# Substitutions in an antibody Fv against Baculoviral IAP repeat-containing protein 7-B-like

The target is Baculoviral IAP repeat-containing protein 7-B-like from Lingula unguis.

Target sequence: MRVEDFAVDALFAGPAYPQFTDICNRRATFGTWPLFLPELPDKLQAAGFFYTGFCDYVTCFYCGGQLRNWEDEGGSLTNVAWLEHARWVPRCPFLIAEKGQQFIDMVQSIYPPK

Starting heavy (HC) and light (LC) variable domains, each numbered sequentially: VH: QVQLVQSGAEVKKPGASVKVSCKASGYTFTHYDISWVRQAPGQGLEWMGVIDSSGSTNYAQKLQGRVTMTTDTSTSTAYMELRSLRSDDTAVYYCARDNDIPLDVWGQGTTVTVSS VL: DIQMTQSPSSLSASVGDRVTITCRASEDVRKLLSWYQQKPGKAPKLLIYAIDKLQTGVPSRFSGSGSGTDFTLTISSLQPEDFATYYCQQNFNRVTFGQGTKLEIK

Structure prediction before any mutation:
Amino acid sequence: MRVEDFAVDALFAGPAYPQFTDICNRRATFGTWPLFLPELPDKLQAAGFFYTGFCDYVTCFYCGGQLRNWEDEGGSLTNVAWLEHARWVPRCPFLIAEKGQQFIDMVQSIYPPK
Amino acid sequence: QVQLVQSGAEVKKPGASVKVSCKASGYTFTHYDISWVRQAPGQGLEWMGVIDSSGSTNYAQKLQGRVTMTTDTSTSTAYMELRSLRSDDTAVYYCARDNDIPLDVWGQGTTVTVSS
Amino acid sequence: DIQMTQSPSSLSASVGDRVTITCRASEDVRKLLSWYQQKPGKAPKLLIYAIDKLQTGVPSRFSGSGSGTDFTLTISSLQPEDFATYYCQQNFNRVTFGQGTKLEIK
């Protein structure tokens, strides 16, 4: 997965995409989702992501972090969206508020940045 | 410090329902999921499903349609209800804090006995 | 579902022995492999997560190794309190436990 650089000022500016603060608005973006992974869209929207409409790119409504190259994991994925959010964008204020620092620290210890 | 305390043992007849509670303390309840795992006498562990603090659930395939998991965030309590009980549902039922990687804290278990 | 197969199903060992328990997944579970210890009448206790990360408070005689589909729990020098049943668990796709390995005193 690849993530664009994020300004630290996301910690001071609020959501990058305020219209997607409501999870129902995020859910609505997945109508054209290209991968047949039955539970991945539900996990992505719960983890703050909306679908950009391009390839398999999703963007966090708060930090603006963009993730792609979602693999076919077979069946139901219970933890991949939050795990990848914490792996690539550990300082996202939405992530910190929803999952707490202990979860983020654990993910970072398992999957150190490359 | 981090603790999950479950409701007491239950004896049920086939066809009844059981609802087990799991009260969490010592951590931010909404930061973690709750998984439910059962263990029949002399058998291994069987995952039943998971619920997050928003009420979103993912159930084990064989229990789909018979199980309902809920939470009450105001009391930091998770619930598991199993319907249409059969004798092979006799087990110890555990709740566990699901950190999306391990099940790191477990409740003490609730024995449910289903007998005629 | 991903099948988790443990070997052996049971084994007998003496205090001070080195013990290995293996776990094989039917599919790649990446690093999402944990080990639990369960004593009779007690809830399982997390020992190791992410293949080789020791949970806080777990003695260093416990170690984990492996990758992808093949995993090993090692106890380097058995103590009396280590006689228990051990389970591996994946949570890459839903949650599946191995069938368990009962470690008994010889």

All structures and effects on binding are computed predictions rather than measurements.

## Design 1: LC asparagine 91 to histidine and arginine 94 to leucine

The variant carrying LC His91 and Leu94 is predicted to gain affinity over the starting Fv and becomes the reference. In CDR-L3, LC Asn91 has no stable contact, whereas histidine grazes target Ser76, Thr78 and Asn79. LC Leu94 trades arginine's faint contact with target Ser76 for a backbone hydrogen bond to Thr78. The loop may fit better, but neither substitution can be credited alone.

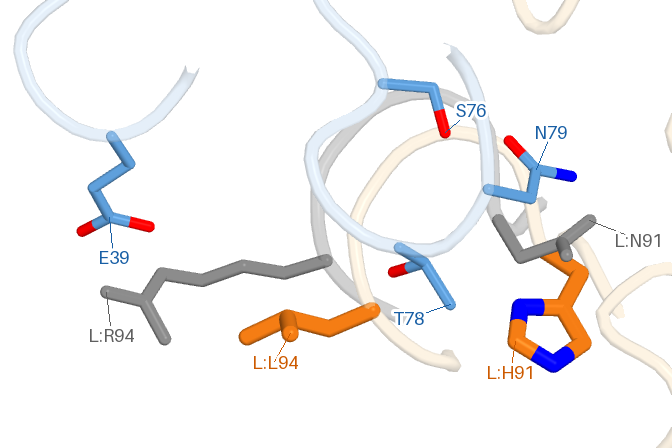
LC asparagine 91 to histidine and arginine 94 to leucine, with old side chains gray, new ones orange, and target Ser76, Thr78 and Asn79 blue. Here and below, any dashes link polar atoms that lie close in one sampled model; the text counts only contacts that most of the models share.

## Design 2: HC aspartate 100 to glutamate

If the binder takes on glutamate at this CDR-H3 position, its predicted engagement is preserved, and the reference stands. The longer side chain still rests against target Asn79, but aspartate's backbone hydrogen bond there and its salt bridge to target Lys99 disappear, suggesting that neither is essential.

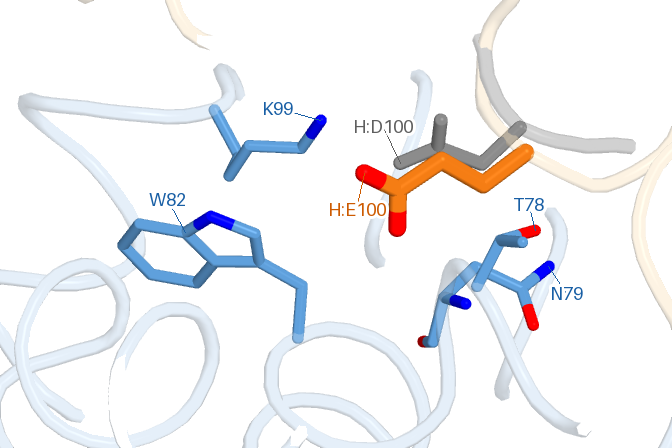
HC aspartate 100 to glutamate, with target Asn79, Trp82 and Lys99.

## Design 3: HC histidine 31 to serine and aspartate 100 to glycine

Checked in silico, HC Ser31 with Gly100 looks like a large downgrade and is discarded. In CDR-H1, serine replaces histidine's hydrogen bond to the target Ala97 backbone with bonds to Glu98 and Lys99. Glycine gives up aspartate's hold on target Asn79 and Lys99. The pose shifts, and HC Tyr32 loses its bond to target Gln102. A more flexible CDR-H3 may contribute, although the two effects cannot be separated.

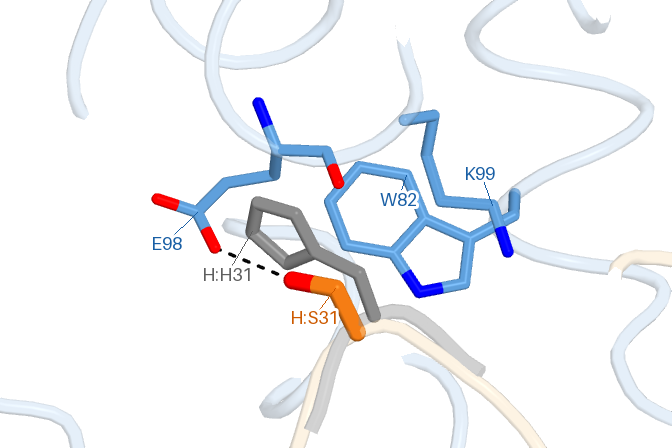
HC histidine 31 to serine near target Trp82, Glu98 and Lys99, with the old binder overlaid on the new pose.

## Design 4: LC arginine 30 to aspartate

The LC Asp30 variant gains predicted affinity and becomes the reference. Arginine at this CDR-L1 position only skims target Glu73 and Gly74, while aspartate lies against target Tyr111 and hydrogen-bonds to it. A short hydrogen-bond acceptor plausibly suits this tyrosine. Elsewhere, HC Asp33 bonds to target Asn79 and LC Lys53 meets target Ser109 and Ile110, while the HC Asp100 salt bridge and LC Leu94 backbone bond lapse.

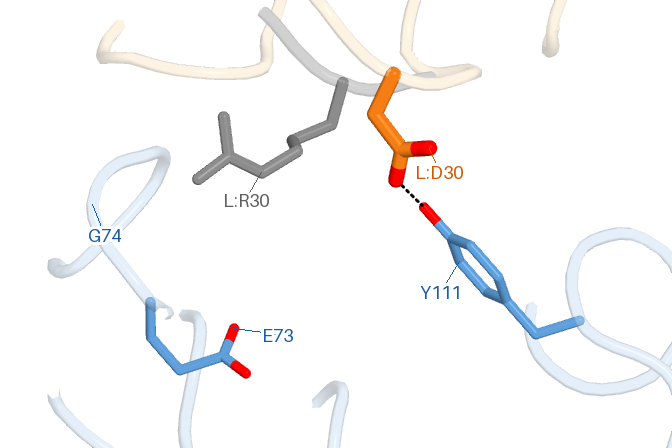
LC arginine 30 to aspartate, with target Glu73, Gly74 and Tyr111.

## Design 5: LC phenylalanine 92 to arginine

With arginine at this CDR-L3 position, engagement is expected to be preserved, and the reference keeps phenylalanine. The ring only brushes target Ser76, and arginine is similarly peripheral to target Glu73, Gly75 and Ser76. It forms no salt bridge with the glutamate, which may explain why the added charge brings no benefit.

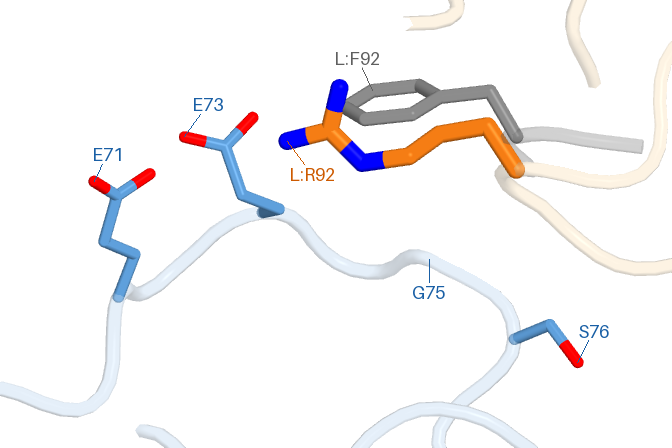
LC phenylalanine 92 to arginine, with target Glu73, Gly75 and Ser76.

## Design 6: HC tyrosine 32 to phenylalanine and LC aspartate 30 to proline

Modelled together, HC Phe32 and LC Pro30 look like a severe downgrade and are not kept. The complex cannot be placed reliably, so the new contacts are unknown. Phenylalanine lacks the hydroxyl that presumably links HC Tyr32 to target Gln102, while proline removes the carboxylate beside target Tyr111 and constrains CDR-L1. Either or both could be responsible.

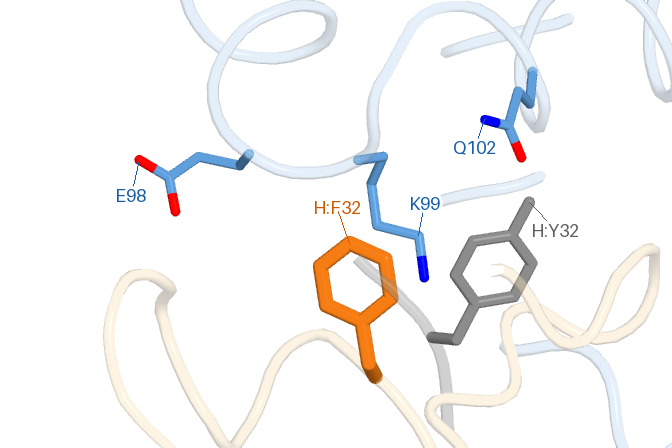
HC tyrosine 32 to phenylalanine, with target Glu98, Lys99 and Gln102.

## Design 7: HC asparagine 99 to valine

The HC Val99 variant is predicted to lose affinity sharply and is set aside. Asparagine lightly touches target Phe103 and Met106, whereas valine sits against Met106. HC Asp100 also gains contacts, although HC Asp33 loses its bond to target Asn79. These changes do not explain the loss; a beta-branched residue may disturb the shape of CDR-H3.

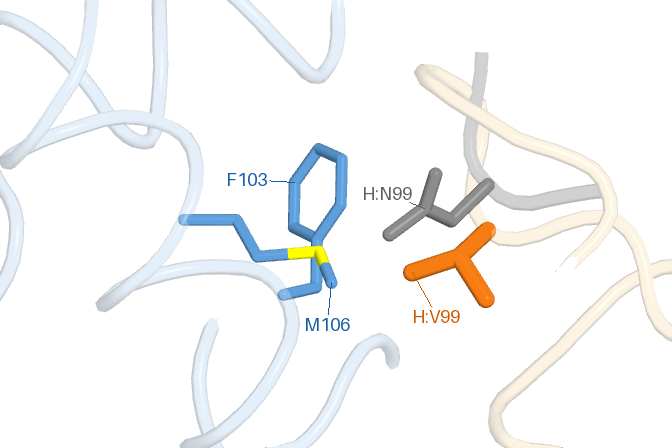
HC asparagine 99 to valine, with target Phe103 and Met106.

## Design 8: HC aspartate 100 to asparagine and LC asparagine 93 to histidine

If the binder adopts HC Asn100 and LC His93, its modelled engagement stays about level, so the reference is unchanged. HC Asn100 remains against target Asn79, exchanges contact with Leu83 for Phe103, and hydrogen-bonds to Lys99. LC His93 turns a marginal contact with target Ser76 into a hydrogen bond to its backbone. The charge at HC position 100 seems dispensable, unless the substitutions offset each other.

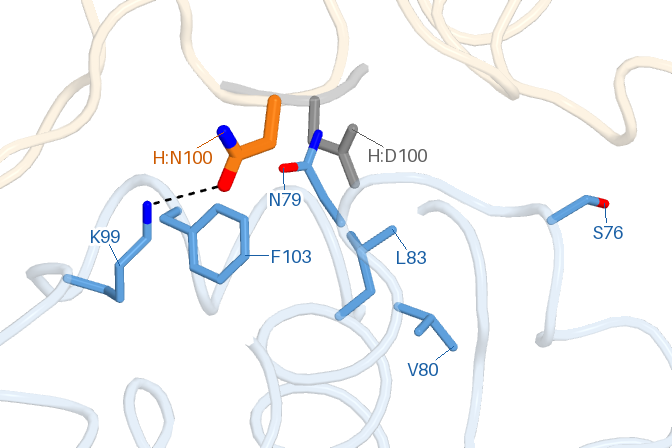
HC aspartate 100 to asparagine, with target Asn79, Leu83, Lys99 and Phe103.

## Design 9: HC isoleucine 101 to glycine

In silico, HC Gly101 looks like a major downgrade, and isoleucine stays. This CDR-H3 side chain covers a hydrophobic patch formed by target Leu83, Met106 and Ile110, all in helices. Glycine makes no lasting contact, the pose moves, and the neighboring HC Asp100 and Pro102 lose packing too. The isoleucine therefore appears to anchor the loop.

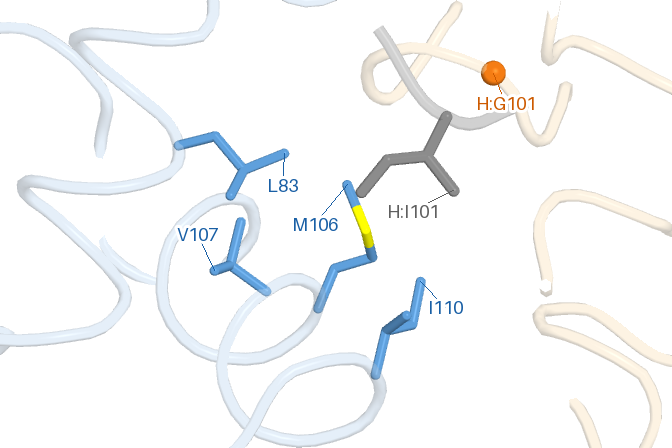
HC isoleucine 101 to glycine, with target Leu83, Met106 and Ile110.

## Design 10: HC arginine 97 to lysine

The HC Lys97 variant loses a great deal of predicted affinity and is dropped. Both residues only just reach target Gln102, so the contacts offer no explanation. At the base of CDR-H3, arginine's guanidinium group may support the loop in a way that lysine's amine cannot.

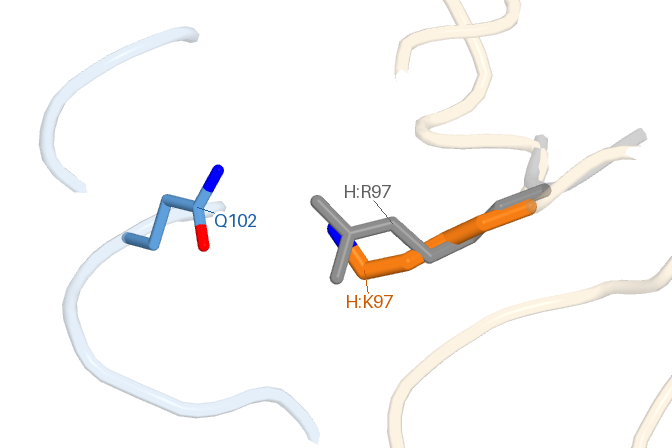
HC arginine 97 to lysine, with target Gln102.

## Design 11: LC lysine 53 to valine

If CDR-L2 takes on valine here, engagement is expected to be impaired, so lysine is retained. LC Lys53 lies along target Ser109 and Ile110, while valine makes no consistent contact. The shorter side chain probably cannot span the gap that lysine's methylene chain bridges.

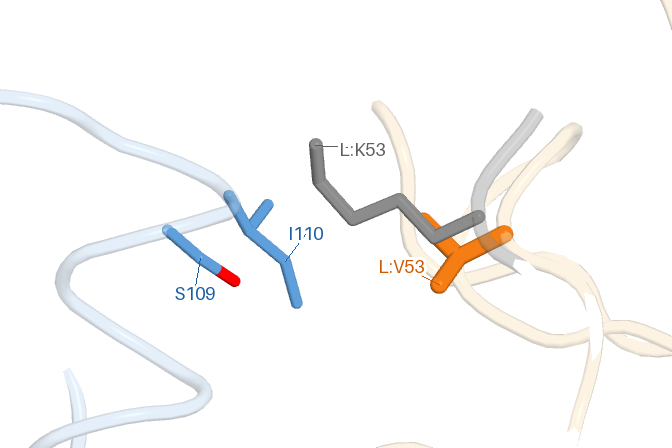
LC lysine 53 to valine, with target Ser109 and Ile110.

## Design 12: HC asparagine 58 to aspartate and proline 102 to lysine

Evaluated computationally, HC Asp58 with Lys102 looks like an upgrade and becomes the reference. In CDR-H2, asparagine merely grazes target Glu39 and Thr78, whereas aspartate settles against Thr78 and forms a salt bridge with target Lys43. HC Lys102 keeps proline's contact with target Met106. HC Asp100 regains its salt bridge to target Lys99, and both it and LC His91 make backbone bonds to target Asn79. Charge pairing with Lys43 is a plausible contributor, but neither substitution is tested alone.

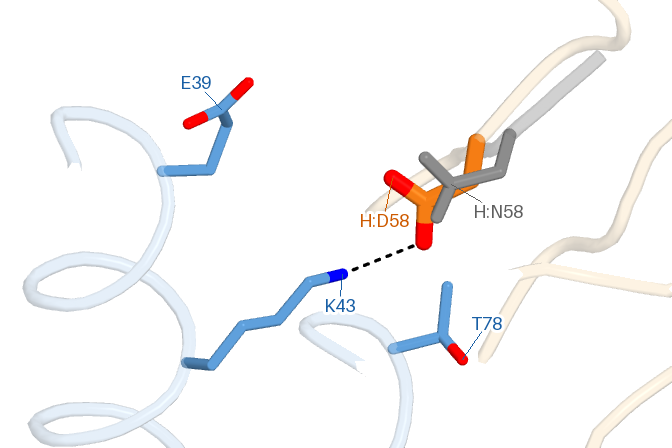
HC asparagine 58 to aspartate, with target Glu39, Lys43 and Thr78.

## Design 13: HC histidine 31 to tyrosine and isoleucine 101 to tryptophan

The variant with HC Tyr31 and Trp101 suffers a large loss of computed affinity and is not carried forward. Tyrosine stays against target Glu98 to Gly100 but trades the bond to Ala97 for a backbone bond to Lys99. Tryptophan retains target Met106 and Ile110 and reaches Val107 and Tyr111, but leaves Leu83. The backbone bonds to target Asn79 and the Lys99 salt bridge vanish. The indole may be too bulky, although the tyrosine could share the blame.

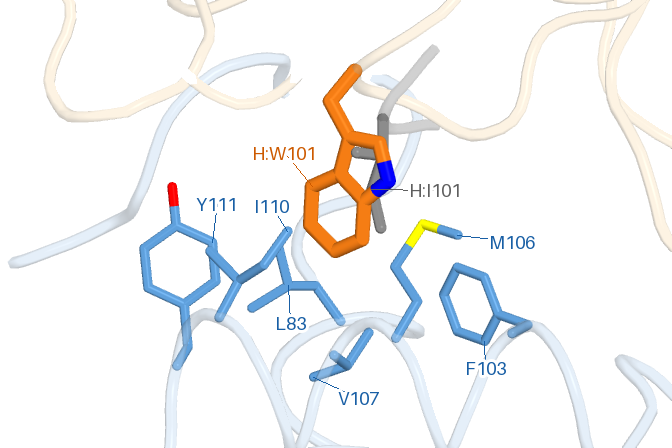
HC isoleucine 101 to tryptophan, with target Leu83, Met106, Val107, Ile110 and Tyr111.

## Design 14: LC lysine 31 to tryptophan

With tryptophan at this CDR-L1 position, predicted engagement is impaired, and the reference keeps lysine. Both side chains lean on target Ile110, and tryptophan adds Tyr111, so the contacts do not account for the decline. A flexible, charged residue may suit this site better than a rigid ring.

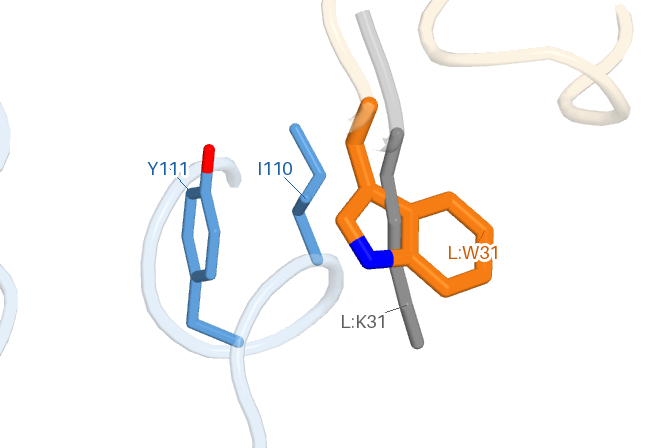
LC lysine 31 to tryptophan, with target Ile110 and Tyr111.

## Design 15: LC aspartate 30 to serine

Checked in silico, LC Ser30 looks neutral, and aspartate remains. Serine lacks aspartate's packing against target Tyr111 but hydrogen-bonds to it through both side chain and backbone, while LC Lys31 gains a bond to the target Ile110 backbone. A small polar group thus seems sufficient without a negative charge.

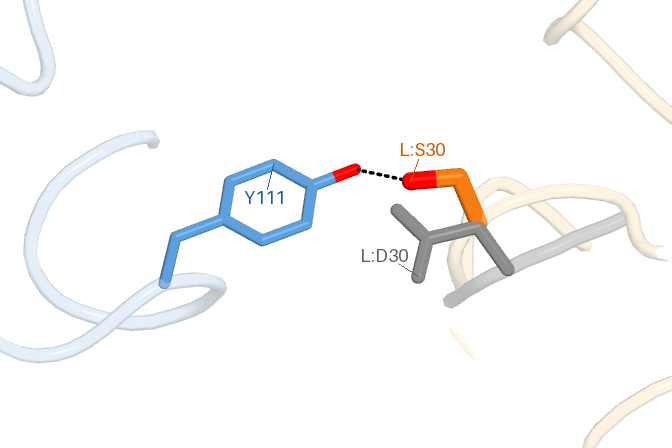
LC aspartate 30 to serine, with target Tyr111.

## The resulting Fv and what the target favors

Design 12 is the best overall: VH: QVQLVQSGAEVKKPGASVKVSCKASGYTFTHYDISWVRQAPGQGLEWMGVIDSSGSTDYAQKLQGRVTMTTDTSTSTAYMELRSLRSDDTAVYYCARDNDIKLDVWGQGTTVTVSS VL: DIQMTQSPSSLSASVGDRVTITCRASEDVDKLLSWYQQKPGKAPKLLIYAIDKLQTGVPSRFSGSGSGTDFTLTISSLQPEDFATYYCQQHFNLVTFGQGTKLEIK

It carries HC Asp58 and Lys102 with LC Asp30, His91 and Leu94. It is predicted to bind far better than the starting Fv, with moderate confidence in the modelled interface.

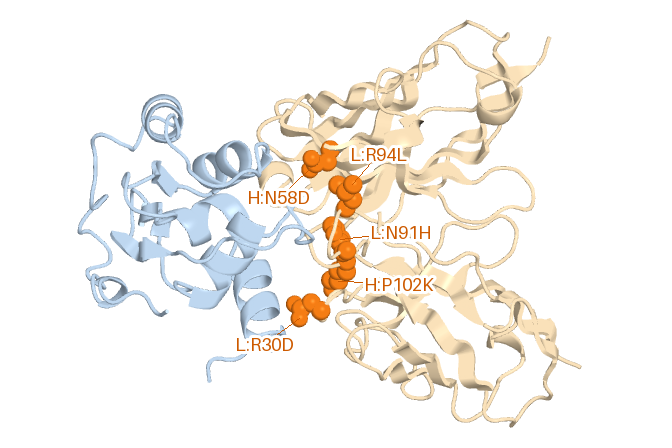
The final complex, with the target pale blue, the binder pale orange and the substituted side chains as orange spheres.

The predictions favor a medium-sized aliphatic residue, HC Ile101, on the patch of target Leu83, Met106 and Ile110, with the long side chains of LC Lys31 and Lys53 also meeting Ile110. Around this center they favor polar partners: aspartate or serine at LC position 30 for target Tyr111 and, on evidence from paired substitutions only, HC Asp58 for target Lys43, HC His31 for target Ala97 and HC Tyr32 for target Gln102. LC His91 and Leu94 are favored together beside target Thr78 and Asn79.

HC position 100 tolerates glutamate and apparently asparagine, and LC position 92 accepts arginine. The predictions argue against glycine at HC position 101, valine at LC position 53 and tryptophan at LC position 31 and, less directly, against HC Trp101, HC Gly100 and LC Pro30. They also favor keeping HC Arg97 and Asn99, whose tested replacements are costly even though these residues scarcely reach the target.